The starting design is a 77-residue minibinder against a Lactobacillales thiol peroxidase, an atypical 2-Cys peroxiredoxin. It lays its strands and connecting loops across a target helix and the loops beside it. All structures here are computed, and every verdict on binding comes from a prediction about the interface, not from a measurement.

Target sequence: MEINRKGTSYKLKGNQPKVGDKAPDFKARNLADSVVELNDFFGKVVLISVIPDIDTRVCDLQAKAFNKVASELDEVQLITISNNTKAQQAEWCAGKDISMEMLHDSELNFGQAYGLIMEELGNLARSVFVINRKGEITYQEIVSEMTSEPDYDKPIEAAKEAREPNESGALK

Starting binder: GLEEFTEEELNLIGNLYIFDKNGRLLDVIRDIPLRDAVLMILRISRGRVTIIKDEKEHFSMFRHGNIAYMFVPHKYQ

Along the helix, binder Tyr17, Phe19, Leu25, Phe59, Met70 and Val72 cover the target's surface from Lys86 to Ala94, while binder Arg30 pairs with target Glu91. Next to this patch, binder Asn22 and Arg63 hydrogen-bond to target Asn30 and Ala32, respectively.

The first mutant carries G23Q, at a binder loop glycine that only grazes target Asn30, Leu31 and Ala32. It is predicted to bind far more weakly than the start, which remains the running best. There is no reliable bound structure to inspect. Glycine fits tight spaces and allows backbone angles that other residues resist, so the loop may depend on either property.

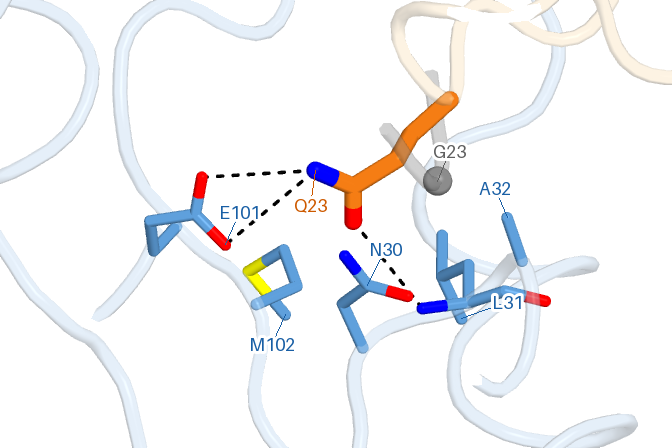
G23Q beside target Asn30, Leu31 and Ala32, with the old side chain in gray, the new one in orange and target residues in blue. In every panel, a dashed line is a polar contact in that particular model; a bond that most other predictions lack is treated as absent in the text.

Next, G23D is combined with E57D and R63Q. Binder Glu57 rests on target Thr85, and binder Arg63 hydrogen-bonds to the backbone of target Ala32. The modelled interface deteriorates sharply, and the binder's placement becomes uncertain. Losing the glycine could be enough to explain this, though the other mutations cannot be judged separately.

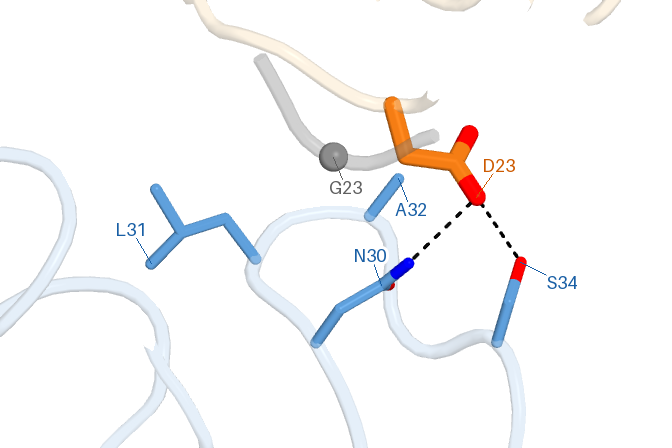
G23D with target Asn30, Leu31, Ala32 and Ser34.

Y17F, F19W and G23S alter two aromatic residues along with the glycine. Binder Tyr17 lies against target Ala90 and Glu91 and hydrogen-bonds to the latter, while binder Phe19 contacts target Leu31 and Ala90. This mutant is predicted to bind more weakly, with no dependable pose. Phenylalanine lacks the hydroxyl for that hydrogen bond, tryptophan needs more room, and serine may constrain the loop; any of these could contribute.

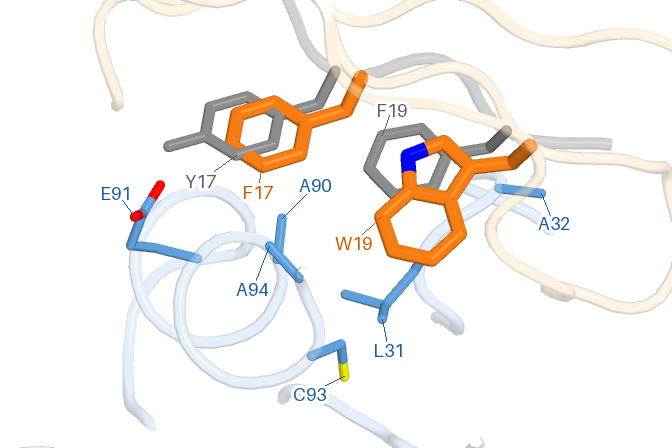
F19W and Y17F near target Leu31, Ala90, Glu91 and Ala94.

Another mutant joins K21N to G23Y and R63H. Binder Lys21 only brushes target Asn30, Ala32 and Ser34, so all three mutations face the same stretch of the target. Predicted binding is much weaker, and no clear docking emerges. A bulky ring in place of glycine is a plausible cause, but it is not isolated here.

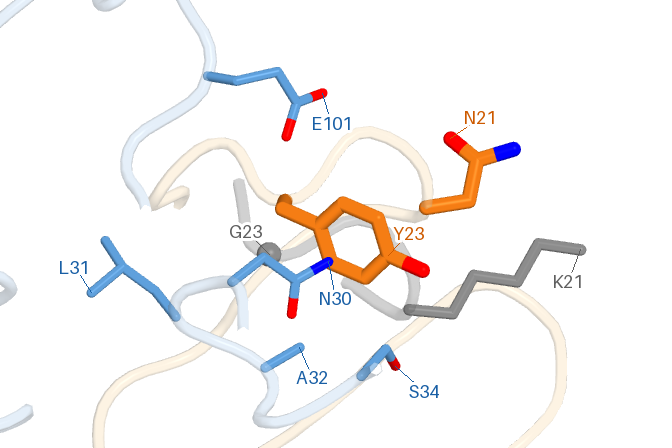
G23Y and K21N by target Asn30, Leu31, Ala32 and Ser34.

R30M and E57L replace charged side chains with hydrophobic ones. In the running best, binder Arg30 forms a salt bridge with target Glu91, and binder Glu57 touches target Thr85. The modelled interface deteriorates badly, leaving no trustworthy pose. Methionine cannot pair with a carboxylate, so the missing salt bridge is a reasonable suspect, although leucine may also suit the polar surroundings of target Thr85 poorly.

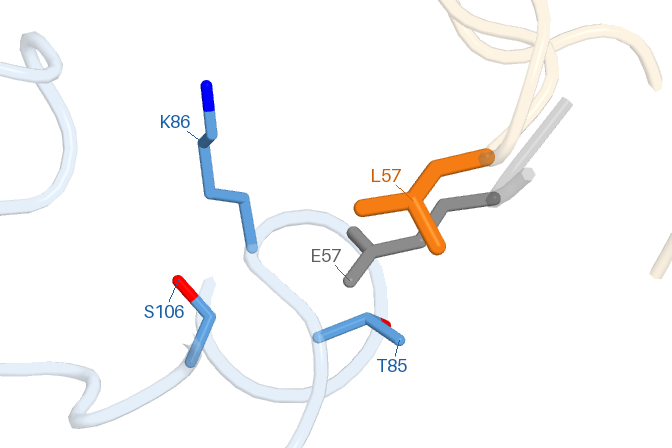
E57L with target Thr85, Lys86 and Ser106.

G23N comes with M70I, at a binder strand methionine that lies against target Lys86 and Ala87. The pair is predicted to bind far more weakly, and the model cannot place it with confidence. Branched isoleucine is less adaptable than methionine, but the glycine mutation might account for the loss by itself.

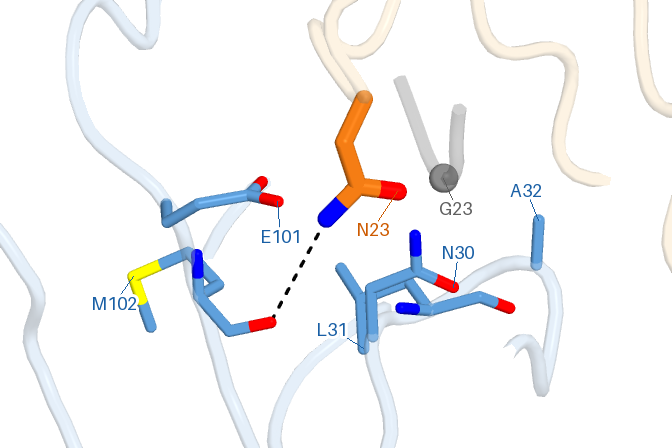
G23N near target Asn30, Leu31, Ala32 and Glu101.

F19L alone swaps the binder ring that contacts target Leu31 and Ala90 for a smaller aliphatic group. Predicted binding is essentially unchanged, and the mutation is not carried forward. Leu19 still reaches target Leu31 but no longer packs against Ala90. Binder Arg24 also loses its hydrogen bond to the backbone of target Ile98, and binder Met70 comes off target Ala87. These contacts appear dispensable, and a hydrophobic side chain may be enough at position 19.

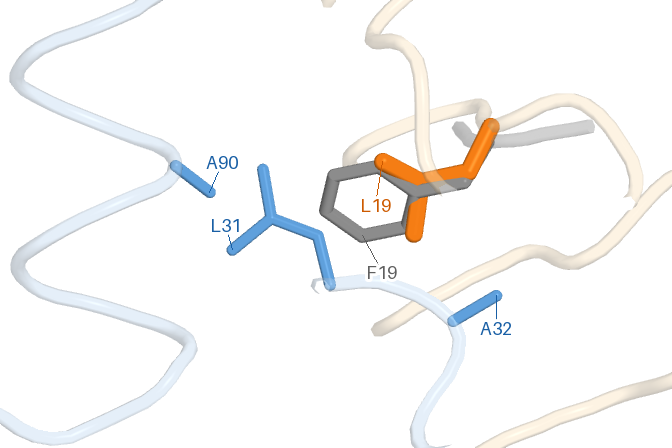
F19L facing target Leu31, Ala32 and Ala90.

R63N shortens the binder strand residue that hydrogen-bonds to the backbone of target Ala32. The modelled interface improves greatly, making this the running best. Asn63 itself hardly reaches target Ala32, so its own contacts do not explain the gain. Elsewhere, binder Tyr17 adds packing on target Ala94, binder Arg24 trades its bond to target Ile98 for packing on Met100, and binder Leu25 gains a backbone hydrogen bond to target Ser99. Binder Met70 loses target Ala87. Perhaps removing the arginine lets the rest of the binder settle more favorably.

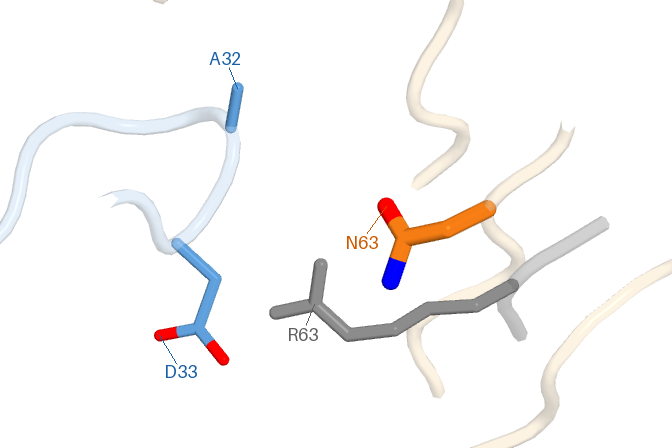
R63N beside target Ala32 and Asp33.

With Asn63 in place, G23Y is paired with R30Y. Binder Gly23 now skims target Met100 as well as Asn30 through Ala32, and binder Arg30 still pairs with target Glu91. This mutant is predicted to bind much more weakly and has no convincing pose. Crowding at the loop and removal of the salt bridge are both possible causes.

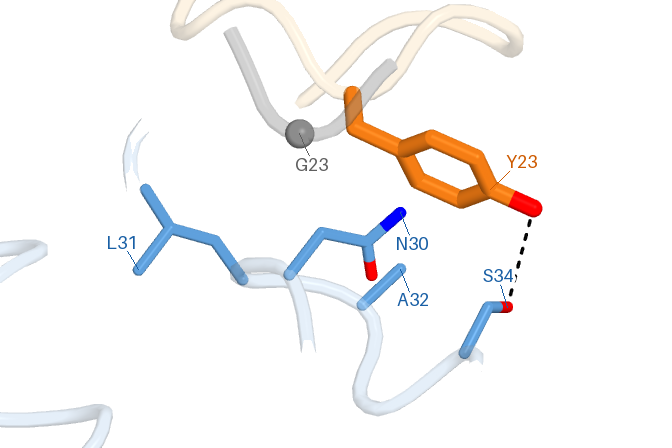
G23Y with target Asn30, Leu31, Ala32 and Ser34.

N15T and G23N change a binder strand asparagine in faint contact with target Glu91, plus the same loop glycine. The modelled interface deteriorates severely, again without a settled pose. Given the earlier results at position 23, this says little about threonine at position 15.

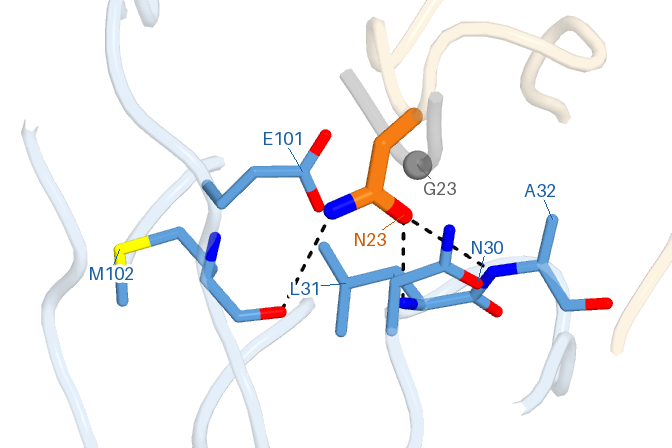
G23N alongside target Asn30, Leu31, Ala32 and Met102.

N22R and L25Y fall on either side of the glycine. Binder Asn22 makes a backbone hydrogen bond to target Asn30, while binder Leu25 sits on target Cys93 and Ala94 and bonds through its backbone to Ser99. The mutant is predicted to bind more tightly and becomes the running best. Those contacts all survive. Arg22 adds a hydrogen bond to target Gln77 and a salt bridge with target Glu101, and Tyr25 extends to target Ile98, although binder Glu57 leaves target Thr85. The larger side chains probably help by reaching new partners from the same backbone anchors, but their shares cannot be separated.

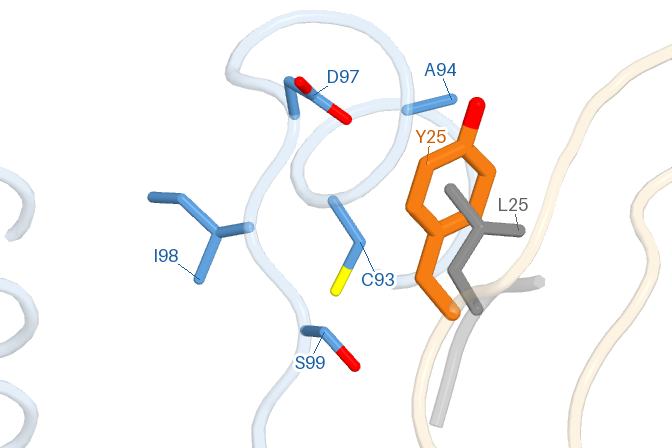
L25Y against target Cys93, Ala94, Ile98 and Ser99.

G23I is then made on its own, where the binder glycine still lightly touches target Asn30, Leu31, Ala32 and Met100. Predicted binding weakens greatly. The binder shifts, leaving Ile23 in marginal contact with target Asp97. Binder Arg24 finds hydrogen bonds to the backbone of target Ile98 and Met100, but binder Arg22 loses its bonds to target Asn30 and Gln77, and binder Phe19 loses target Ala90. This suggests that the loop cannot accommodate the side chain and keep its seat.

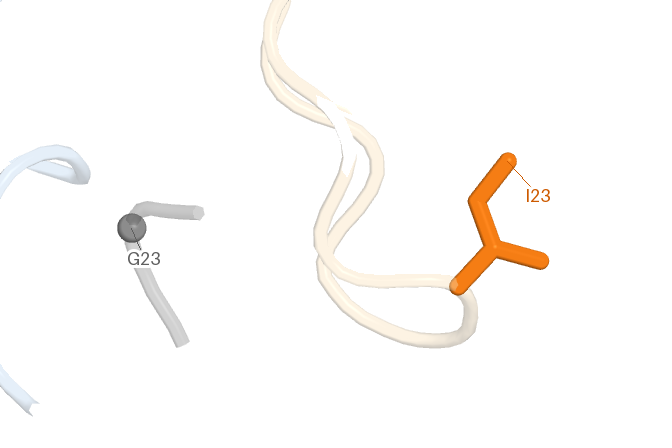
G23I with the old binder laid onto the new pose, where no target residue is near enough to be drawn.

I52K, F59L and N63K all lie on binder strands. Ile52 and Asn63 scarcely reach target Asp33 and Ala32, respectively, and Phe59 leans on target Lys86. The modelled interface improves, and all three mutations join the running best. Lys52 forms a salt bridge with target Asp33, despite the like charge of target Arg29 nearby, and Leu59 keeps the contact with target Lys86. Lys63 lies along target Asp33 and hydrogen-bonds to target Ser34 and the Ala32 backbone. In addition, binder Asp54 pairs with target Lys86, binder Glu57 returns to target Thr85, and binder Arg24 meets target Ser99. Better charge matching is a likely contributor, though no single mutation can take the credit.

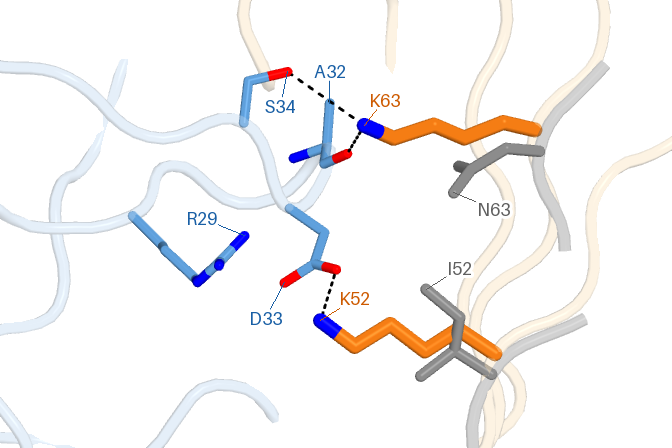
N63K and I52K with target Arg29, Ala32, Asp33 and Ser34.

G23M, Y25V and R30N replace the binder's loop glycine, the tyrosine covering target Cys93, Ala94 and Ile98, and the arginine paired with target Glu91. The result is predicted to bind far more weakly. Met23 does pack against target Asn30 and Ala32, but Val25 loses target Ile98 and Ser99, and the binder's new Asn30 has no stable partner. Binder Arg22 also gives up target Asn30 and Glu101, while binder Asp54 approaches the like-charged target Asp33. The added packing apparently cannot repay these losses.

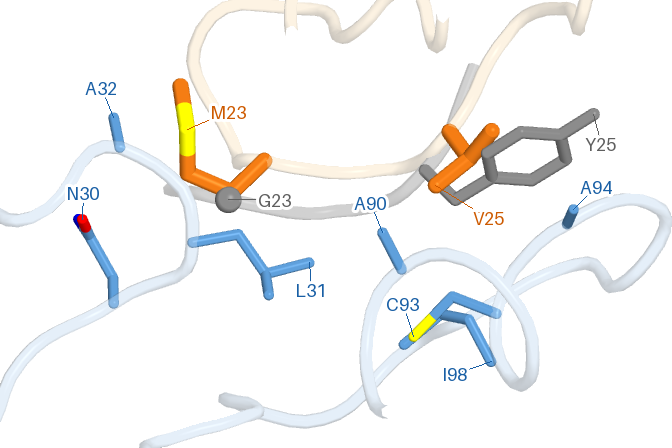
Y25V and G23M near target Asn30, Ala32, Cys93 and Ala94.

K63L removes the binder lysine that contacts target Ala32, Asp33 and Ser34. The modelled interface holds about level, so the running best keeps its lysine. Leu63 merely grazes target Ala32, which suggests that the lysine's hydrogen bonds bring little net benefit, perhaps because they only replace bonds to water.

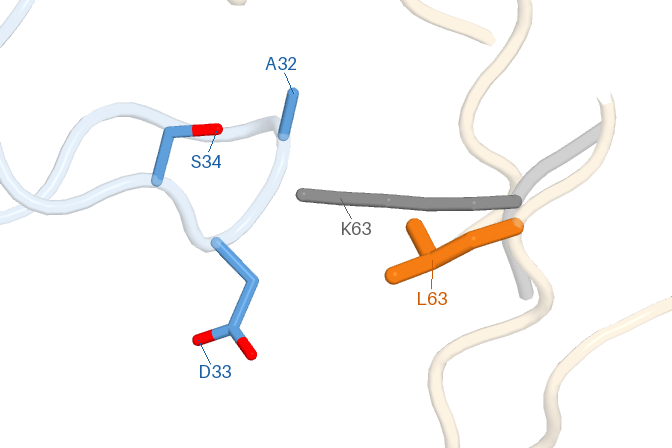
K63L beside target Ala32, Asp33 and Ser34.

The best design overall differs from the start by N22R, L25Y, I52K, F59L and R63K, the last by way of asparagine. It is predicted to bind much more tightly than the start, with a confidently modelled interface.

Final binder: GLEEFTEEELNLIGNLYIFDKRGRYLDVIRDIPLRDAVLMILRISRGRVTIKKDEKEHLSMFKHGNIAYMFVPHKYQ

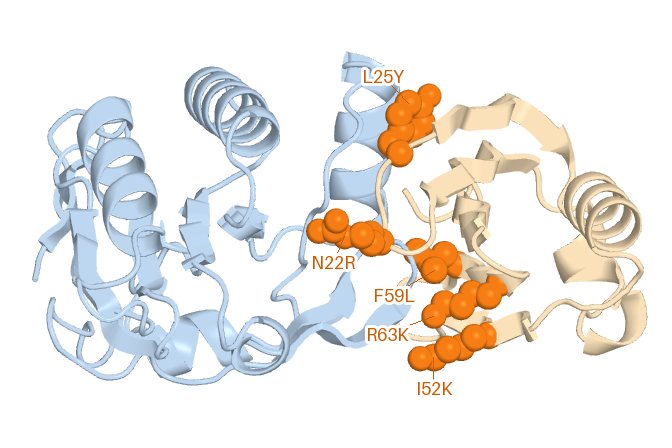
The whole final complex, with the target in pale blue, the binder in pale orange and side chains that differ from the start as orange spheres.

Against this target, the predictions favor hydrophobic cover over the helix and its neighboring loops. Binder Tyr17 and Tyr25 cover target Ala90, Cys93, Ala94 and Ile98 between them, binder Leu59, Met70 and Val72 cover the area around target Lys86 and Ala87, and either phenylalanine or leucine at binder position 19 meets target Leu31. Around that patch they favor complementary charges: binder Arg22, Arg30, Lys52 and Asp54 opposite target Glu101, Glu91, Asp33 and Lys86, respectively, although none of these positions is mutated alone. Binder position 63 accepts asparagine, lysine or leucine in the backgrounds tried, while arginine fares much worse than asparagine.

The predictions argue most strongly against replacing binder Gly23, since every mutant that does so ranks lower, including those with no other mutation. They also disfavor losing binder Arg30, though that evidence comes only from combined mutations.